# Swap by swap: a minibinder for an HD domain-containing protein

The target is an HD domain-containing protein from Methanobacteriaceae.

Target sequence: MSEVDKLIKNIYNKLECSKYIIDHSTTVYERTKDITPHYDNIDLDLIKAGAMLHDVGRTVTNDIKHAYLGADLLRQLNVDEKICKITERHIGAGISAKEAQKLRLPPRNYIPQTLEEKIVAHADNLVHGTEPVDLDFVINKWTKKGMATESIDRLIKLHNELIK

Starting minibinder: MLELTEEQKAILAEAREEPSLGFSNLSDEEMERRYAIYLAVKGAEGEADPEAAEMNFLRFMIGDDPDDDAFEEALEQ

Co-folded model of the target and the binder:
């Protein structure tokens, strides 16, 4: 078992992550494999750890606070900060500072900055529950839910950046 | 069960006015309907802190949630 696999298993046990969290996160990790072959210089172990651990905050809450609460749980467990930032920044195509303020989130950066952060966040966008989906499915789902046009535009921009 | 208080309606109307949240295409009635469905799906109709429940709904509208399928099914009824 690789060092990254040992980390993931240890964190799942310590946080008592549900089967759903694990199954969803595994699907997100598998989805990253549709993106990573386009890139030569990326940290595949970081992407695996980030994808498999991105939703640990759902042990505390299912709303968008799970992003920063999950990152803070990982920080308390001394997990590498690069993984914590993937977790913190994974909601949609990012949450702007103005959006974060209005939603009463802590004043942090919620926008993916590194390629690894973008790949994990977007792979998560392209998963519905425990099933992979395409961009058109996600656009339709977000539209039906009533999500902001700016959020849908950011999703499309991120997709076009990653899938050329 | 699907009825909202006047306070709940006012908070949703104020959130709709915020351009960065992007709810400009939804009527007040549709926002109220969605909030009522959200509360039913979460089992939170009797939430003791209605301001917290309303903030959680606005957060729900921005991100993915395990209850999105149940929410969508209820919207289609």
């Amino acid at each position: 078992m690789s060092e990254v696999d040992k980390l993931i298993k240890n964190i799942y046990n310590k946080l008592e992550c549900s089967k759903y969290i694990i199954d969803h996160s595994t699907t997100v990790y598998e989805r990253t494999k549709d993106i990573t072959p386009h890139y030569d210089n990326i940290d595949l172990d970081l992407i695996k750890a980030g994808a498999m651990l991105h939703d640990v905050g759902r042990t505390v809450t299912n709303d968008i606070k799970h992003a920063y609460l999950g990152a803070d749980l990982l920080r308390q467990l001394n997990v590498d900060e690069k993984i914590c930032k993937i977790t913190e920044r994974h909601i949609g195509a990012g949450i702007s500072a103005k959006e974060a303020q209005k939603l009463r989130l802590p004043p942090r950066n919620y926008i993916p900055q590194t390629l690894e952060e973008k790949i994990v966040a977007h792979a998560d966008n392209l998963v519905h529950g425990t099933e992979p989906v395409d961009l058109d499915f996600v656009i339709n789902k977000w539209t039906k839910k009533g999500m902001a046009t700016e959020s849908i535009d950011r999703l499309i921009k991120l997709h076009n950046e990653l899938i050329k | 069960m699907l009825e909202l208080t006047e306070e709940q309606k006012a908070i949703l109307a104020e959130a709709r006015e915020e351009p960065s949240l992007g709810f400009s295409n939804l009527s007040d009635e549709e926002m109220e309907r969605r909030y009522a469905i959200y509360l039913a799906v979460k089992g939170a109709e009797g939430e003791a802190d209605p301001e917290a429940a309303e903030m959680n709904f606005l957060r729900f509208m921005i991100g993915d949630d395990p209850d999105d399928d149940a929410f969508e099914e209820a919207l289609e009824q």

Every structure and every change in binding described here is a computed prediction, not a measurement.

## 1. Met55Glu

The first mutant, Met55Glu, is predicted to bind far more weakly than the starting design. Met55, in the binder's third helix, rests against target Leu103 and Arg104, whereas the mutant has no reliable bound pose. Glutamate might seem a good partner for arginine, but placing a charge against leucine probably costs more. The starting sequence remains the working design.

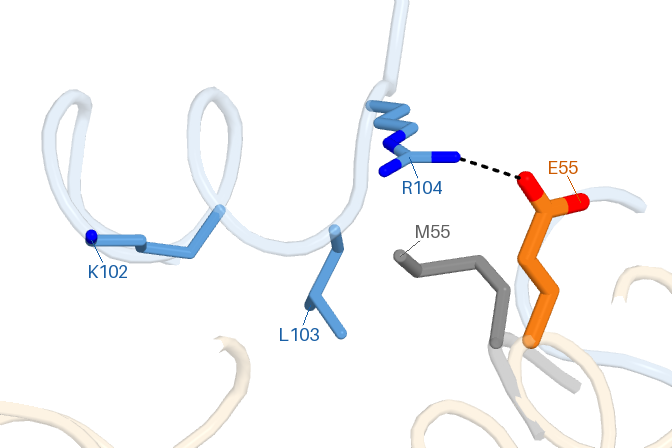
Met55Glu beside target Lys102, Leu103 and Arg104, with the old side chain gray, the new one orange and target residues blue. Only one of the repeated predictions is pictured each time, with dashes for its possible hydrogen bonds; the text goes by what most predictions agree on, which may be fewer bonds.

## 2. Ser20Ala

Against the working design, Ser20Ala greatly raises predicted affinity. This loop residue shifts its contact from target Glu99 to Lys98. Elsewhere, binder Arg34 and Phe71 gain packing against target Lys145, and binder Glu72 against target Lys144. Losing the hydroxyl may help the whole binder settle differently. Ala20 joins the working design.

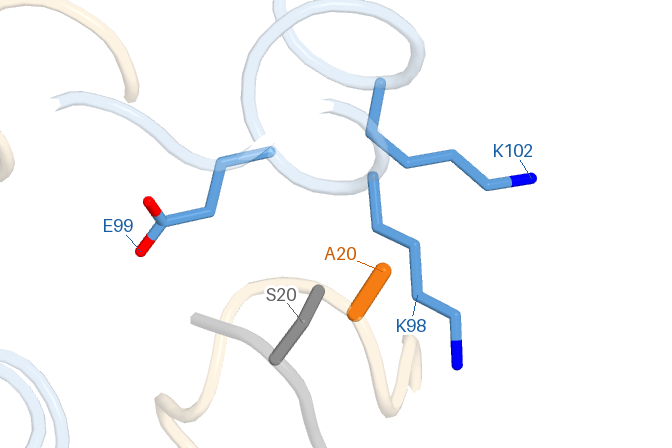
Ser20Ala with target Lys98, Glu99 and Lys102.

## 3. Leu75Gln + Glu76Tyr

Consider Leu75Gln + Glu76Tyr: computed affinity falls sharply. In the binder's fourth helix, Leu75 only grazes target Lys144, while Glu76 forms a salt bridge with it. The mutant cannot be placed with confidence. Losing that charge pair is a plausible cause, though neither swap is tested alone.

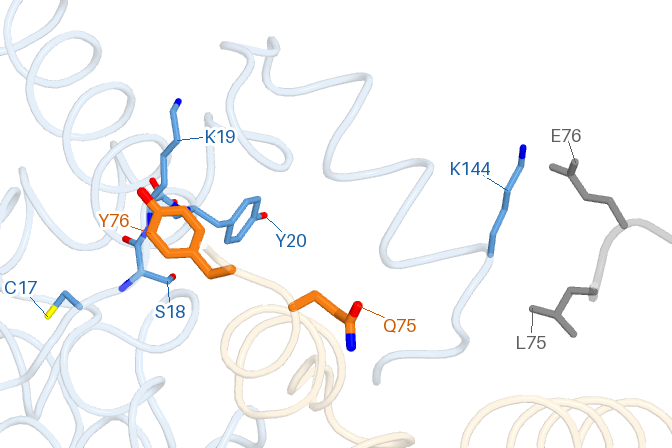
Leu75Gln + Glu76Tyr laid onto the earlier design's pose, near target Lys19, Tyr20 and Lys144.

## 4. Ala40Lys + Ile62Val

The Ala40Lys + Ile62Val mutant is predicted to bind more strongly than the working design. Position 40, in the binder's second helix, has no lasting target contact before or after. In the third helix, Val62 keeps isoleucine's contact with target Leu103 and adds target Ile64. The smaller side chain may fit this hydrophobic patch better, but the credit belongs to the pair. Both swaps are kept.

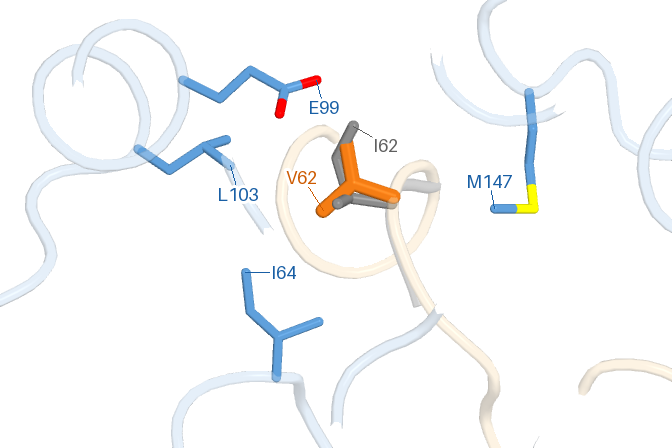
Ile62Val among target Ile64, Glu99, Leu103 and Met147.

## 5. Glu54Phe + Asn56Asp

With the working design as the baseline, Glu54Phe + Asn56Asp raises modelled affinity. Neither third-helix position holds a steady target contact going in, and Phe54 makes none either. Asp56, however, forms a salt bridge with target Lys65, which may outweigh repulsion from nearby target Asp63. Contacts also shift around target Lys102, which trades binder Glu18 for Glu14 and Glu17. Both swaps carry forward, their separate contributions unknown.

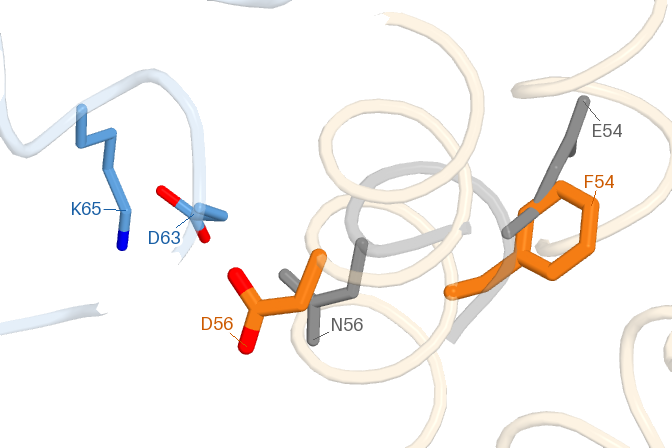
Glu54Phe + Asn56Asp with target Asp63 and Lys65.

## 6. Arg59Glu + Asp64Ile

Take Arg59Glu + Asp64Ile: expected affinity is much lower than the working design's. Arg59, in the binder's third helix, lies against target Asp63, Ile64, Lys65 and Leu103, and hydrogen-bonds to the Leu103 backbone. Binder Asp64, in the following loop, makes a backbone hydrogen bond to target Arg58 and a salt bridge with target Lys141. With one charge reversed and the other removed, no convincing pose emerges. Either swap could be responsible.

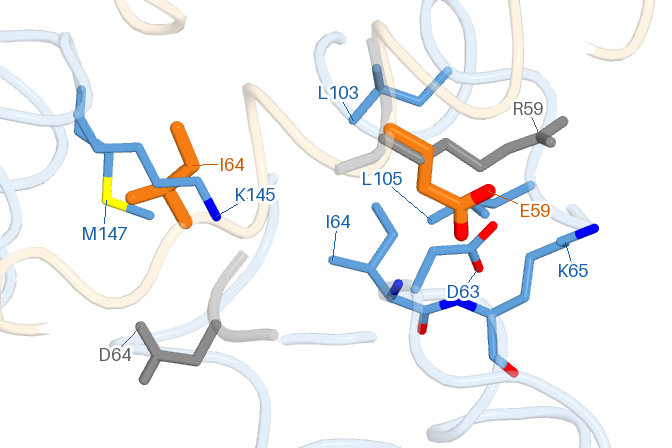
Arg59Glu + Asp64Ile laid onto the earlier design's pose, near target Asp63, Ile64, Lys65, Leu103 and Lys145.

## 7. Arg59Lys + Phe60Asn

The Arg59Lys + Phe60Asn mutant is computed to bind far more weakly than the working design. Lysine keeps the charge at position 59 but lacks arginine's flat, hydrogen-bonding guanidinium group. Next door, binder Phe60 holds target Lys145 through packing and a backbone hydrogen bond, and asparagine removes its ring. The mutant has no dependable pose, so these losses are only likely explanations.

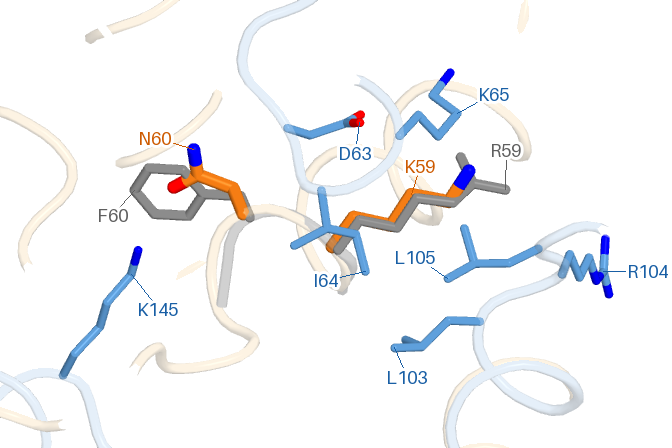
Arg59Lys + Phe60Asn laid onto the earlier design's pose, near target Asp63, Lys65, Leu103 and Lys145.

## 8. Glu17Ser

Glu17Ser keeps predicted affinity about level with the working design. In the binder's first helix, a salt bridge to target Lys102 becomes a hydrogen bond. Meanwhile, binder Glu14 picks up a salt bridge to the same lysine, which may compensate. Glu17 stays.

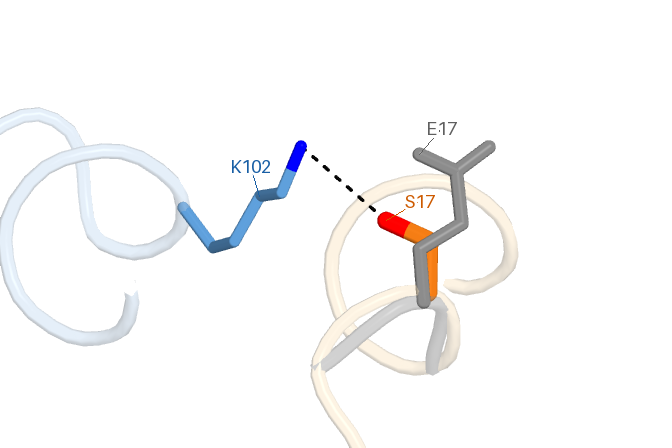
Glu17Ser beside target Lys102.

## 9. Met61Leu

With Met61Leu, modelled affinity is essentially unchanged. Either side chain at this third-helix position only brushes target Lys145 and Met147, so exchanging similar hydrophobic residues probably matters little. Binder Arg34 gains a hydrogen bond to the target's Lys144 backbone without evident benefit. The swap is not adopted.

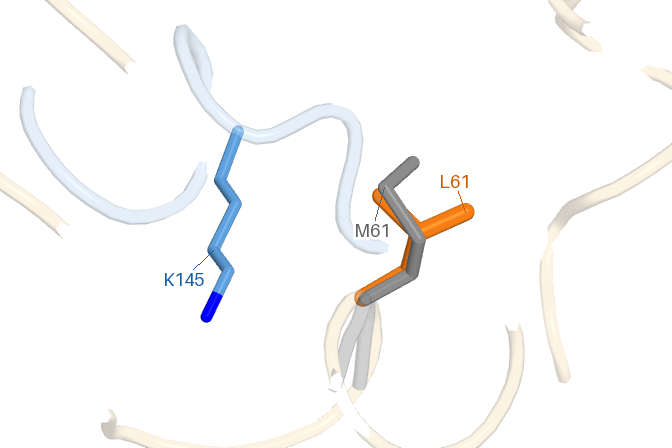
Met61Leu beside target Lys145.

## 10. Met55Ile + Glu72Gln

The Met55Ile + Glu72Gln mutant is expected to bind about as strongly as the working design. Ile55 still touches target Arg104 but leaves Leu103. Gln72, in the fourth helix, stays against target Lys144 without the salt bridge. A new hydrogen bond from binder Arg59 to the target's Arg104 backbone may offset these losses. Position 55 seems to accept another hydrophobic residue more readily than glutamate. Neither swap is kept.

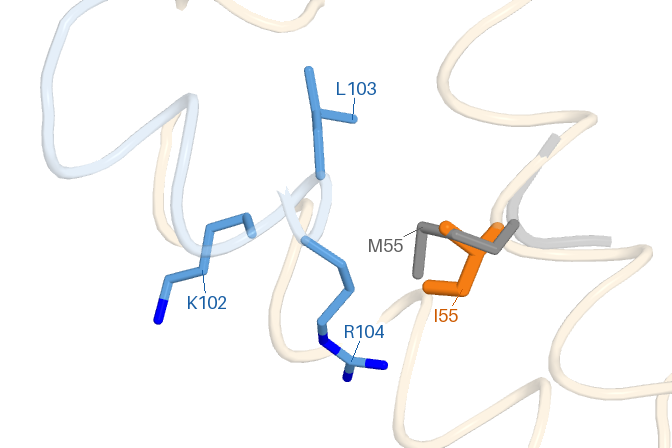
Met55Ile with target Lys102, Leu103 and Arg104.

## 11. Ala15Asp + Met61Leu

Compared with the working design, Ala15Asp + Met61Leu lowers predicted affinity. Leu61 again only skims the target and is neutral alone, which points to Asp15 in the first helix. Where alanine hardly reaches target Lys102, aspartate forms a salt bridge, but binder Glu14 and Glu17 lose their hold on that lysine. The new pairing may displace more useful ones, and aspartate also suits helices less well than alanine.

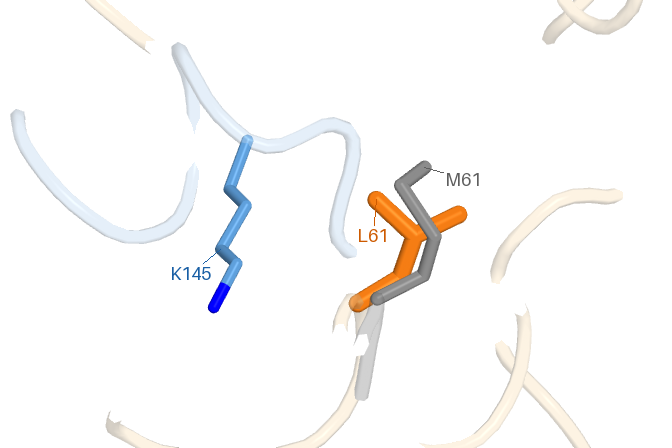
Met61Leu in this double mutant, with target Lys145.

## 12. Gly22Phe + Asp64Trp

Consider the loop swaps Gly22Phe + Asp64Trp: computed affinity drops steeply. Gly22 only grazes target Ala148, whereas Phe22 leans on target Leu103. Trp64 gives up aspartate's links to target Arg58 and Lys141 and lies against target Lys145. Binder Phe60 and Gly63 lose their backbone hydrogen bonds to that lysine, and Phe60 its packing too. The added bulk appears to disrupt a closely fitted network.

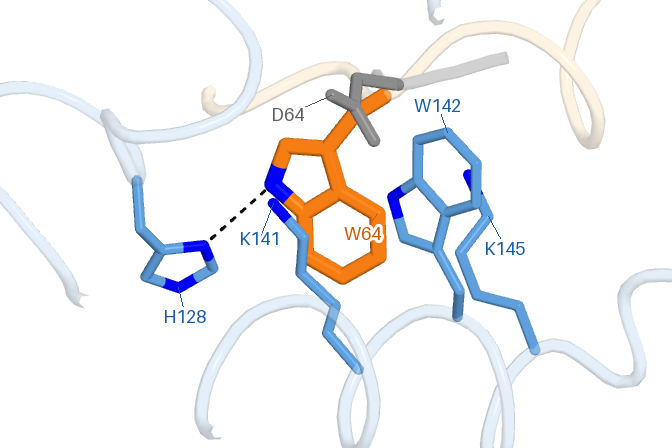
Asp64Trp among target His128, Lys141, Trp142 and Lys145.

## 13. Arg59Tyr

The Arg59Tyr mutant is predicted to bind more weakly than the working design. Tyrosine keeps arginine's packing partners and its hydrogen bond to the target's Leu103 backbone, adds target Leu105, and removes a like charge near target Lys65. These local contacts do not explain the decline. Farther away, binder Glu14 and Leu21 stop packing against target Lys102, which may contribute.

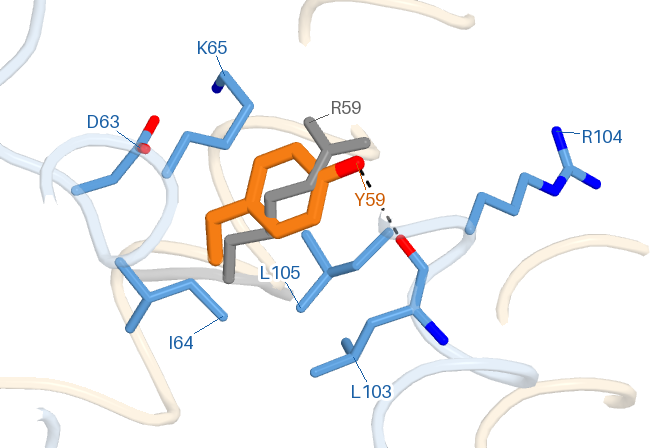
Arg59Tyr with target Asp63, Ile64, Lys65, Leu103, Arg104 and Leu105.

## 14. Ala20Asp + Lys40Gly

Ala20Asp + Lys40Gly holds modelled affinity near the working design's baseline. Binder Ala20 now sits against target Glu99 and Glu150. Aspartate keeps those contacts and adds a salt bridge to target Arg154, perhaps balancing repulsion from the glutamates. Binder position 40 still makes no stable target contact. The working design is unchanged.

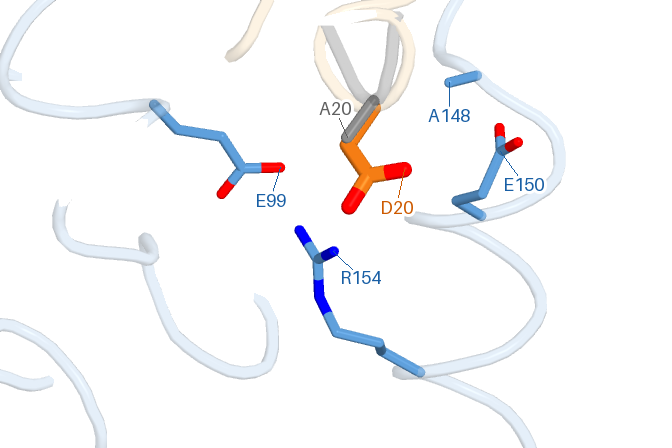
Ala20Asp among target Glu99, Ala148, Glu150 and Arg154.

## 15. Ala15Tyr + Asp56Phe

For Ala15Tyr + Asp56Phe, expected affinity is lower than the working design's. Tyr15 reaches farther than alanine, touching target Lys102 and Leu103 and hydrogen-bonding to the Lys102 backbone. Phe56 meets target Asp63 but forfeits the salt bridge to target Lys65. Binder Met55 also loses target Leu103, and binder Val62 loses target Ile64. These third-helix losses may outweigh the gains, though neither swap is isolated.

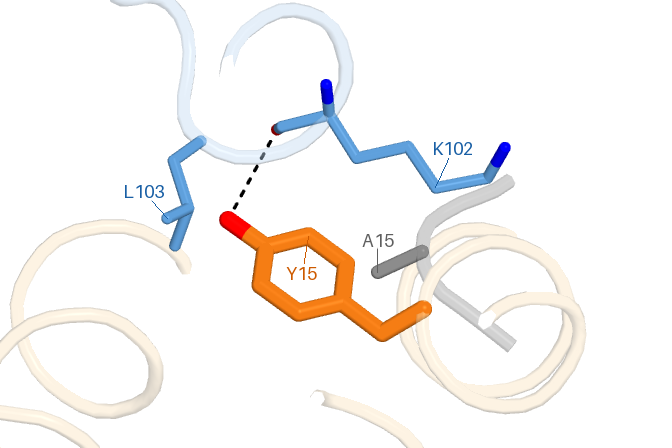
Ala15Tyr beside target Lys102 and Leu103.

## 16. Arg34Met

The Arg34Met mutant is predicted to bind about as well as the working design. Arg34, in the binder's second helix, hydrogen-bonds to the target's Lys145 backbone, while methionine makes no persistent contact. That bond apparently contributes little. Arg34 stays.

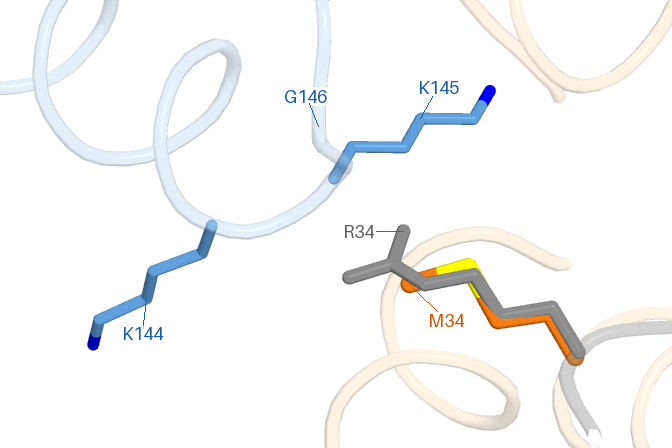
Arg34Met with target Lys144, Lys145 and Gly146.

## What this target wants

The best design carries Ser20Ala + Ala40Lys + Glu54Phe + Asn56Asp + Ile62Val. It is predicted to bind far more strongly than the start, with a confidently modelled interface.

Final sequence: MLELTEEQKAILAEAREEPALGFSNLSDEEMERRYAIYLKVKGAEGEADPEAAFMDFLRFMVGDDPDDDAFEEALEQ

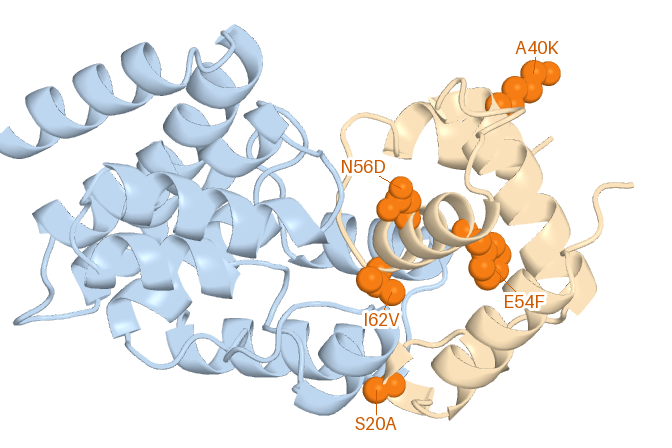
The final complex, with the target pale blue, the binder pale orange and side chains that differ from the start as orange spheres.

The predictions favor an interface built around the binder's third helix and the loop after it. Hydrophobic side chains at binder positions 55 and 62 cover target Leu103, with Val62 also reaching target Ile64. At position 59, arginine is preferred to tyrosine. Binder Phe60, Gly63 and Asp64 form a network with target Arg58, Lys141 and Lys145 that looks worth preserving, although that evidence comes from paired swaps.

Around this core, the favored design meets target lysines with acidic side chains: binder Asp56 pairs with Lys65, Glu17 with Lys102, Asp68 with Lys145, and Glu72 and Glu76 with Lys144. Alanine in place of serine at binder position 20 is the clearest single predicted gain, while positions 17, 34 and 61 each tolerate the swap tried alone.

The predictions argue against glutamate at binder position 55 and aspartate at 15 and, less certainly, against bulky aromatics at 22 and 64 or removing the acids at 56 and 76. They also discourage adding a new contact at the expense of established ones.